A phenylalanine on a target helix, with a glycine and a tyrosine nearby, marks this site on a DUF934 domain-containing protein from Oceanospirillales. The binder is an 83-residue minibinder. Every structure and binding effect here is computed, and none comes from an experiment.

Target sequence: MPELIVNREVVADTFSYLTVEDAVPATGDVIVPLAVWQDQADSLLARGGRTGVWLASDQLAEDLDERVHQADVVAIEFPKFVDGRGFSTAYLLRNRLNYQGELRAIGDILLDQLFYLQRVGFNAFLLPDGKPAAKGLELLEPISVRYQASTDTPSPLFRQLESA

Starting binder: GKEEKKKIIKIIKESIKIIINKKDDDDFYKVWKKTKELEKVLKAGGDEKAEEKVNKISFVFFAMMVGWIDVDEGLKLVLKILN

Predicted structure:
């Protein structure tokens, strides 16, 4: 079972991640695709339950409107470690859109990315199967941050960008 | 091709000027938007390899602007991605 970290605590993930083909339930916690959010945000926010929206890696923060501030969760999907689009999306959500809610990293995230994800504004992490939350919590601690800050540049994070 | 390469170089030069003189988060948005507009044009033209290069360069620019990588090292990396 994937494990969820929110604000440095392991918590149960109560959200159902819907596709564009799924019916939206009247109650319960749902995270919907951007297209569903754009089409139905008012009715989604009137439901008996929490509502979030998720963005694929090729979707932009500016595709969200002011109703995003009423979303309980904004999730950003990461297809691969080297895909930097999600970092920019999170930064813009926090710094240009001023989104103050839960910002959740989902998809193919790696434990050694958590430090960088936290720095751009993520406070929630849905870890893939086989990645224990206890290890994720260790890597988010200040000691881990200080140790990582002593590494030479360019960071290993960027070296894979040179390959074709 | 050659026309697309010229567009990429133009956007990179404009972005570098903004990064060197960066004052605030609005400057980040200007750089980010320039690269995203270029990615859209390249995608519409079917040049997936050029689109991928611009996407990688956009992330390097982001890292330079938030201080994750030194500006000089970032520029070297941008040149490697272009070549």

Substitutions are always in the binder, and each variant is compared with the parent, the best design so far.

## Variant 1: aromatic swaps

What happens with phenylalanine in place of Tyr29 and Glu73, glutamine in place of Lys40 and tyrosine in place of Phe59?

Prediction: Binding is much weaker. In the parent, Tyr29 hydrogen-bonds to target Glu62, and Phe59 nestles against target Gly84, Phe87 and Leu161. A hydroxyl may fit that nonpolar patch badly, but the variant has no reliable pose to check.

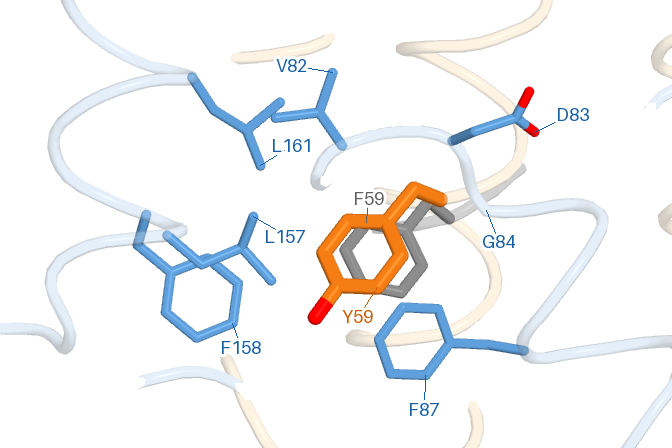
Tyrosine in place of Phe59 near target Gly84, Phe87 and Leu161, with the old side chain gray, the new orange and target residues blue. The close-ups each come from a single predicted structure, whose polar contacts are dashed; only those that persist from model to model count as bonds in the text.

## Variant 2: position 28

How does leucine in place of Phe28, on helix 2, fare?

Prediction: Affinity is lower. The ring rests on target Tyr91 and Leu92, whereas leucine finds no lasting contact, and binder Asp26 loses its salt bridge to target Arg96. The larger, flat side chain probably seats this helix better.

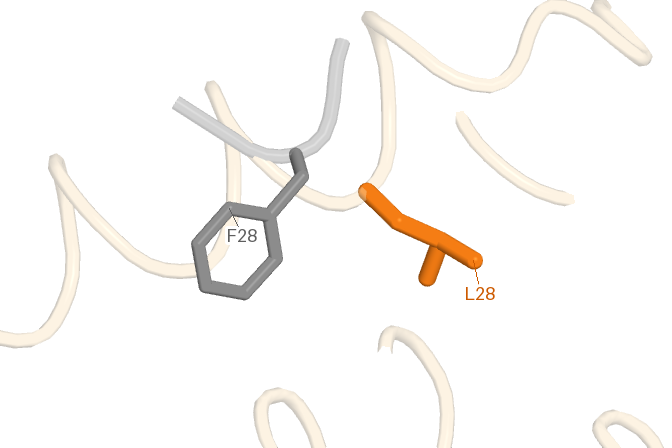
Leucine in place of Phe28, with the old binder overlaid on the new pose and no target residue near enough to draw.

## Variant 3: position 29

What about glutamate in place of Tyr29?

Prediction: This variant comes out ahead and becomes the parent. The direct contacts do not explain why: a hydrogen bond to target Glu62 gives way to a normally unfavorable pairing of negative charges. Binder Trp32 now leans on target Asp58 and Arg85 and leaves Leu92, so repacking may contribute.

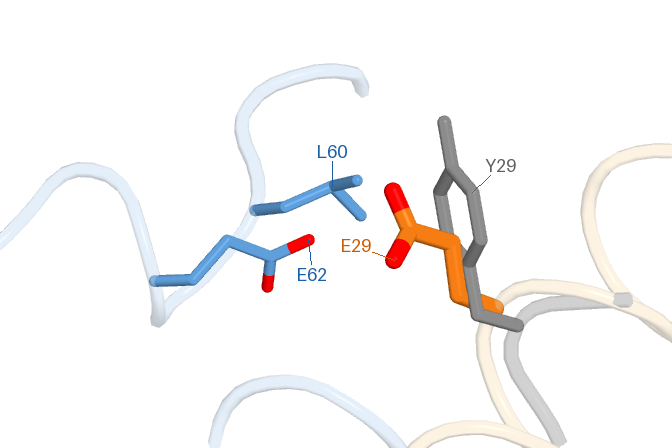
Glutamate in place of Tyr29 near target Leu60 and Glu62, with the old binder overlaid on the new pose.

## Variant 4: positions 15, 32, 49 and 55

What follows from isoleucine in place of Ser15, arginine in place of Trp32, asparagine in place of Lys49 and tyrosine in place of Asn55?

Prediction: The result is a poorer binder. Arg32 hydrogen-bonds to the target's backbone, Ser88 and Thr89, and Tyr55 lies along target Pro79, Lys80, Asp83 and Arg85. However, binder Ser58 loses its hydrogen bond to target Gly84. The new polar contacts may not repay the cost of shedding water.

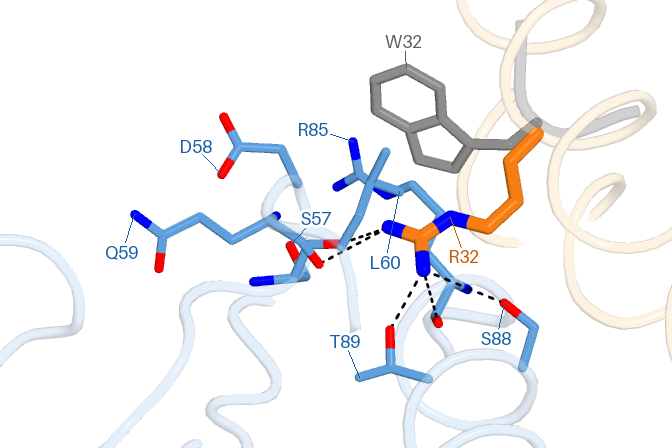
Arginine in place of Trp32 among target Ser57, Gln59, Arg85, Ser88 and Thr89.

## Variant 5: positions 32, 56 and 58

What is the effect of phenylalanine in place of Trp32, arginine in place of Lys56 and glycine in place of Ser58?

Prediction: The variant falls far behind. Phe32 keeps tryptophan's neighbors, but Arg56 lets go of target Leu161, and Gly58 only grazes target Gly84, whose backbone serine hydrogen-bonds. Glycine may also loosen helix 3.

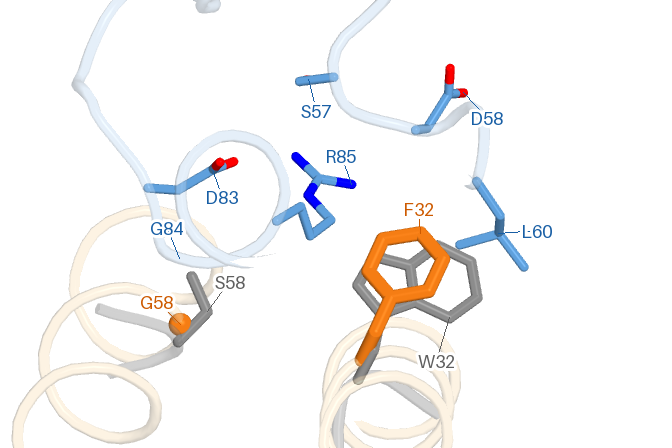
Phenylalanine in place of Trp32 and glycine in place of Ser58, near target Asp58, Leu60, Gly84 and Arg85.

## Variant 6: the middle of helix 3

How does the binder respond to alanine in place of Ser58, tryptophan in place of Phe59 and aspartate in place of Phe62?

Prediction: Affinity drops sharply, leaving no dependable pose. The parent's Phe62 sits against target Phe87, Ser88, Tyr91 and Val120. Burying a charge on this mostly nonpolar surface is likely costly, though bulk at 59 or the missing hydroxyl at 58 could also matter.

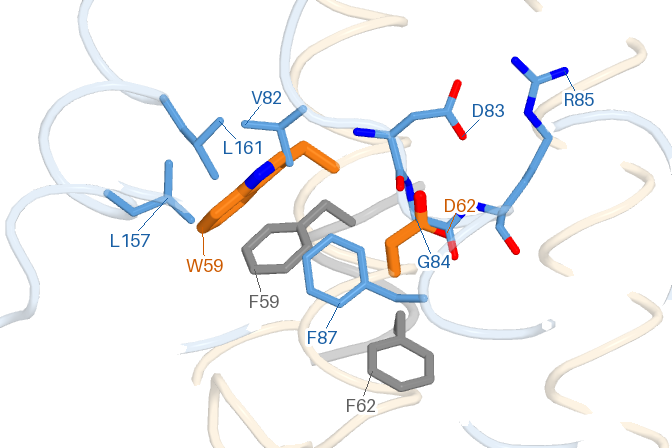
Tryptophan in place of Phe59 and aspartate in place of Phe62, overlaid on the parent's pose near target Val82, Gly84 and Phe87.

## Variant 7: aliphatic side chains

What comes of leucine in place of both Phe28 and Lys56, with methionine in place of Ile69?

Prediction: Binding is weaker. This time Leu28 touches target Tyr91 and Leu92, Leu56 adds target Val82, and Met69 stays on target Phe158. Binder Asp25 and Leu77 each lose a contact, but the interface offers no clear explanation.

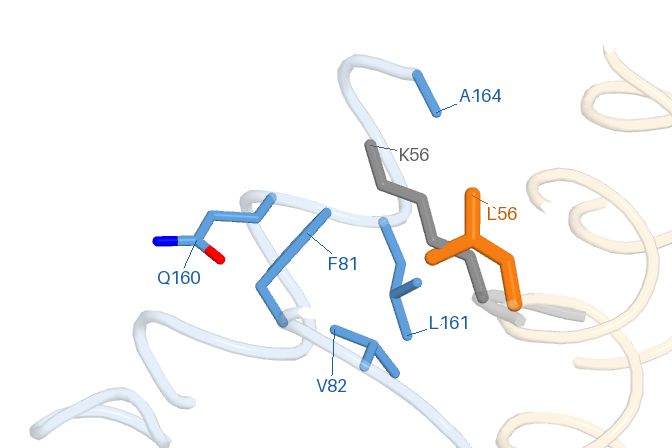
Leucine in place of Lys56 beside target Val82 and Leu161.

## Variant 8: positions 15, 36, 49 and 59

What happens with threonine in place of Ser15, aspartate in place of Lys36, asparagine in place of Lys49 and methionine in place of Phe59?

Prediction: This is a better binder, and all four substitutions carry forward. Flexible Met59 keeps target Val82 and Phe87, gives up Phe158 and reaches Asp83 and Gly84. Asp36 just brushes target Arg85, where a negative charge may suit better than lysine. Positions 15 and 49 stay off the interface, and no substitution can be credited alone.

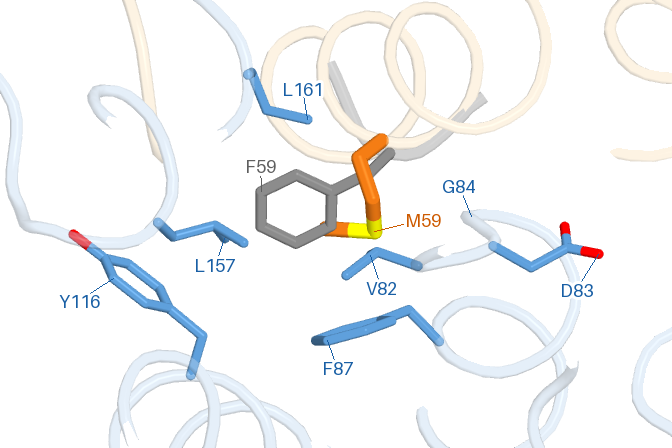
Methionine in place of Phe59 among target Val82, Asp83, Gly84, Phe87 and Leu161.

## Variant 9: revisiting earlier residues

What about tyrosine in place of Glu29, lysine in place of Asn49, isoleucine in place of Asn55 and phenylalanine in place of Met59?

Prediction: Affinity is far lower. Tyr29 meets target Leu60 without regaining its hydrogen bond, and Ile55 stays on target Phe81. Phe59 leaves the target's Val82–Gly84 loop, while binder Trp32 loses its hydrogen bond to target Ser88. These losses may together account for the decline.

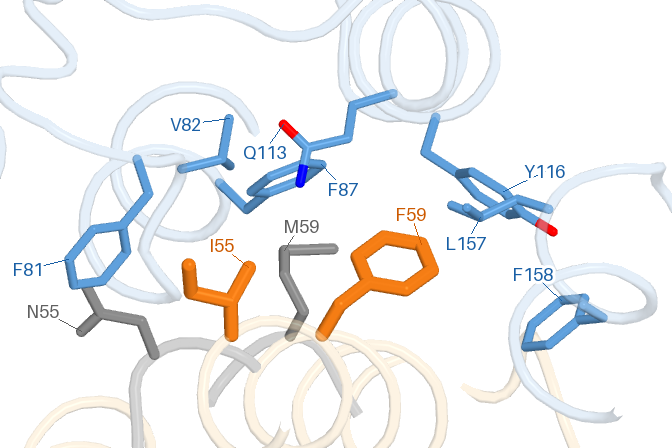
Phenylalanine in place of Met59 and isoleucine in place of Asn55, near target Phe81, Phe87 and Tyr116.

## Variant 10: position 40

Does glutamate in place of Lys40 matter?

Prediction: Binding is essentially unchanged, and the parent stays. Neither side chain engages the target steadily, which probably explains why the charge reversal is tolerated.

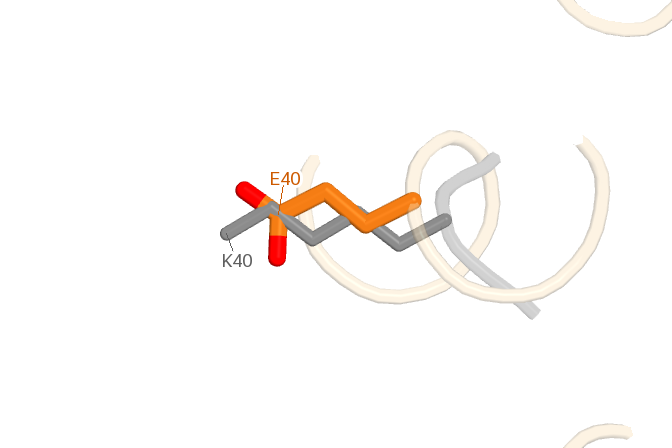
Glutamate in place of Lys40, with no target residue near enough to draw.

## Variant 11: position 68

How does leucine in place of Trp68, in the loop after helix 3, fare?

Prediction: It makes a much poorer binder, with no trustworthy pose. Tryptophan spans target Phe87, Tyr116, Arg119 and Val120. Leucine is also hydrophobic but probably too small to cover that surface, and here it is the only change.

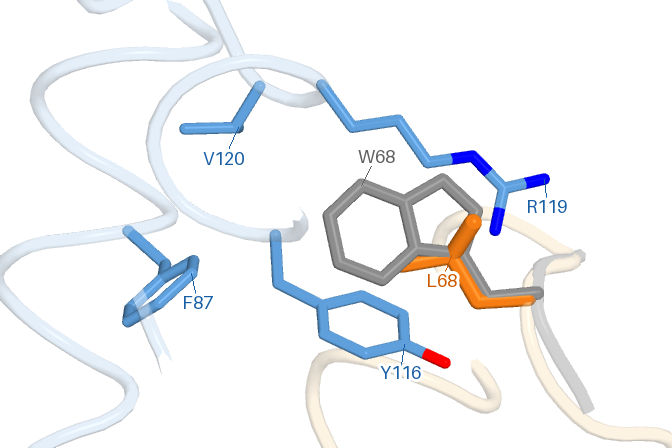
Leucine in place of Trp68, overlaid on the parent's pose beside target Phe87, Tyr116, Arg119 and Val120.

## Variant 12: helices 2 and 3

What follows from aspartate in place of Trp32, arginine in place of Asp36, valine in place of Glu52 and tyrosine in place of Ala63?

Prediction: The variant trails by a wide margin. Asp32 keeps the hydrogen bond to target Ser88 but loses tryptophan's packing on Gly84 and Ser88, and Arg36 puts positive charge beside target Arg85. Both plausibly hurt. Val52 stays on target Phe81, while Tyr63 meets target Tyr116 and binder Trp68 slips off Phe87.

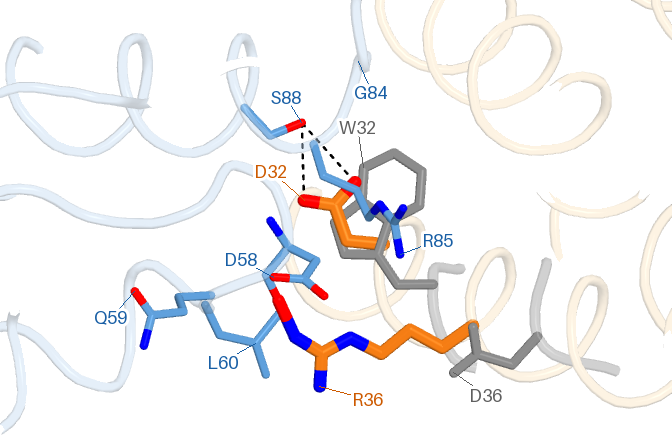
Aspartate in place of Trp32 and arginine in place of Asp36, near target Gly84, Arg85 and Ser88.

## Variant 13: acidic side chains and isoleucine

What is the effect of glutamate in place of Asp25 and Lys80, isoleucine in place of Met59 and aspartate in place of Phe62?

Prediction: Binding is far weaker, and the pose is uncertain. Aspartate again replaces the ring that covers target Phe87 and Tyr91, a likely culprit. Reversing the charge of binder Lys80 also rules out its salt bridge with target Glu162.

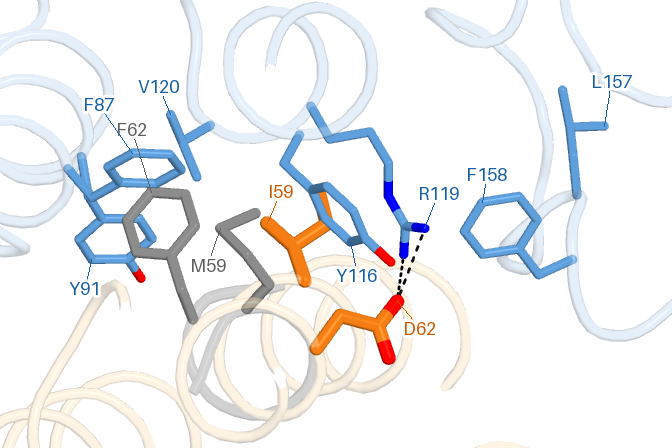
Isoleucine in place of Met59 and aspartate in place of Phe62, near target Phe87, Tyr91 and Val120.

## Variant 14: positions 26, 29, 62 and 66

What comes of glutamate in place of Asp26, isoleucine in place of Glu29, tyrosine in place of Phe62 and alanine in place of Val66?

Prediction: Affinity falls steeply. Glu26 preserves the salt bridge to target Arg96, and Ile29 only skims the surface. Tyr62 and Ala66 both lose target Tyr91, suggesting that nonpolar cover on that ring matters.

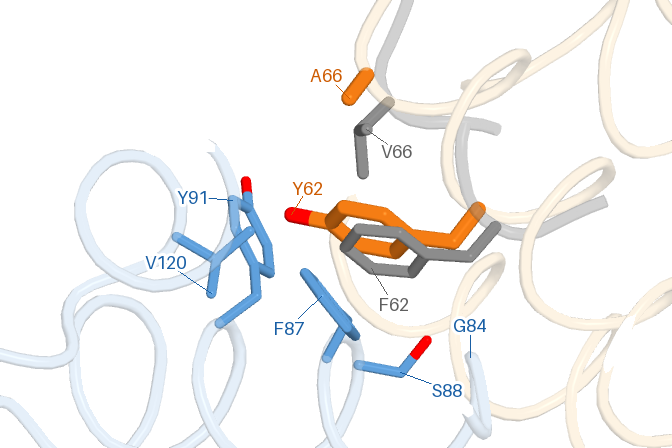
Tyrosine in place of Phe62 and alanine in place of Val66, near target Phe87, Ser88, Tyr91 and Val120.

## Variant 15: positions 52, 62 and 80

What happens with serine in place of Glu52, valine in place of Phe62 and arginine in place of Lys80?

Prediction: This one comes out far behind. Short Val62 touches target Gly84 and Phe87 but no longer reaches Ser88, Tyr91 or Val120. Ser52 leaves target Phe81, and Arg80 drops the salt bridge to target Glu162, so the cost may be shared.

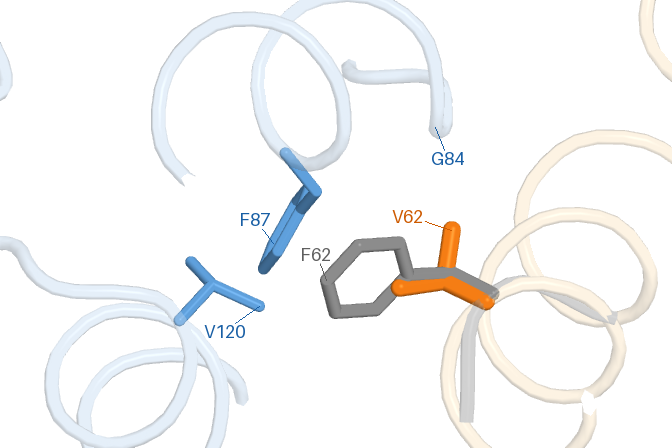
Valine in place of Phe62 near target Gly84, Phe87 and Val120, with the old binder overlaid on the new pose.

## Variant 16: helices 3 and 4

What about tyrosine in place of Asn55, isoleucine in place of Ser58 and glutamate in place of Leu77?

Prediction: Binding is stronger, and all three substitutions are kept. The pose shifts. Tyr55 extends beyond target Phe81 to Leu110 and Gln113 and hydrogen-bonds to Asp112, a different setting from its place in variant 4. Ile58 trades serine's hydrogen bond for packing on target Val82, Gly84 and Phe87. Glu77 leaves the interface, while binder Glu39 gains a salt bridge to target Lys80. A closer fit around this target loop may explain the gain.

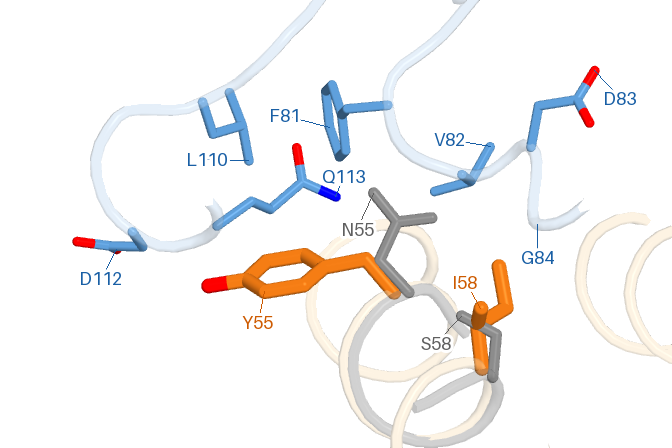
Tyrosine in place of Asn55 and isoleucine in place of Ser58 near target Phe81, Val82, Gly84 and Asp112, with the old binder overlaid on the new pose.

## What the predictions favor

Variant 16 is the best design overall, a far better predicted binder than the start, with a confidently modelled interface. It combines the substitutions of variants 3, 8 and 16.

Final binder: GKEEKKKIIKIIKETIKIIINKKDDDDFEKVWKKTDELEKVLKAGGDENAEEKVYKIIMVFFAMMVGWIDVDEGLKEVLKILN

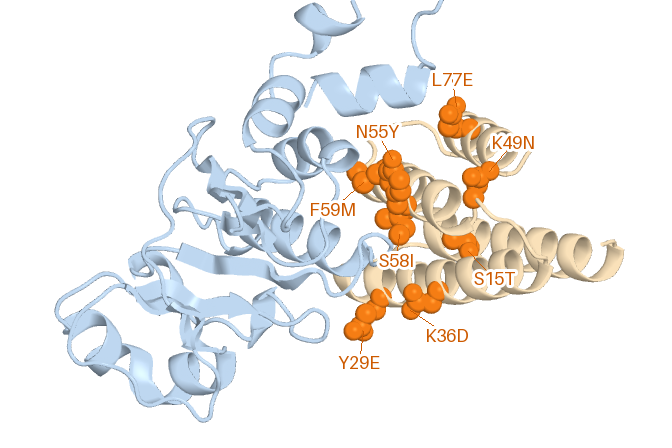
The final complex, with the target pale blue, the binder pale orange and side chains changed from the start as orange spheres.

The predictions favor broad nonpolar cover of target Phe87, Tyr91 and Val120. The clearest evidence, from single substitutions, supports binder Trp68 and Phe28 over leucine. Phe62, backed by Val66, and Trp32, which packs on and hydrogen-bonds to target Ser88, also look important, although they change only alongside other positions.

Around the target's Phe81–Phe87 stretch, the favored combination is tyrosine at binder position 55, branched isoleucine at 58 and flexible methionine at 59. At the rim, glutamate is preferred to tyrosine at 29, and acidic Asp25 and Glu39 pair with target Arg96 and Lys80. Position 40 accepts either charge.

The predictions argue against shrinking the aromatic anchors, putting charge or a hydroxyl at 62, and placing positive charge beside target Arg85.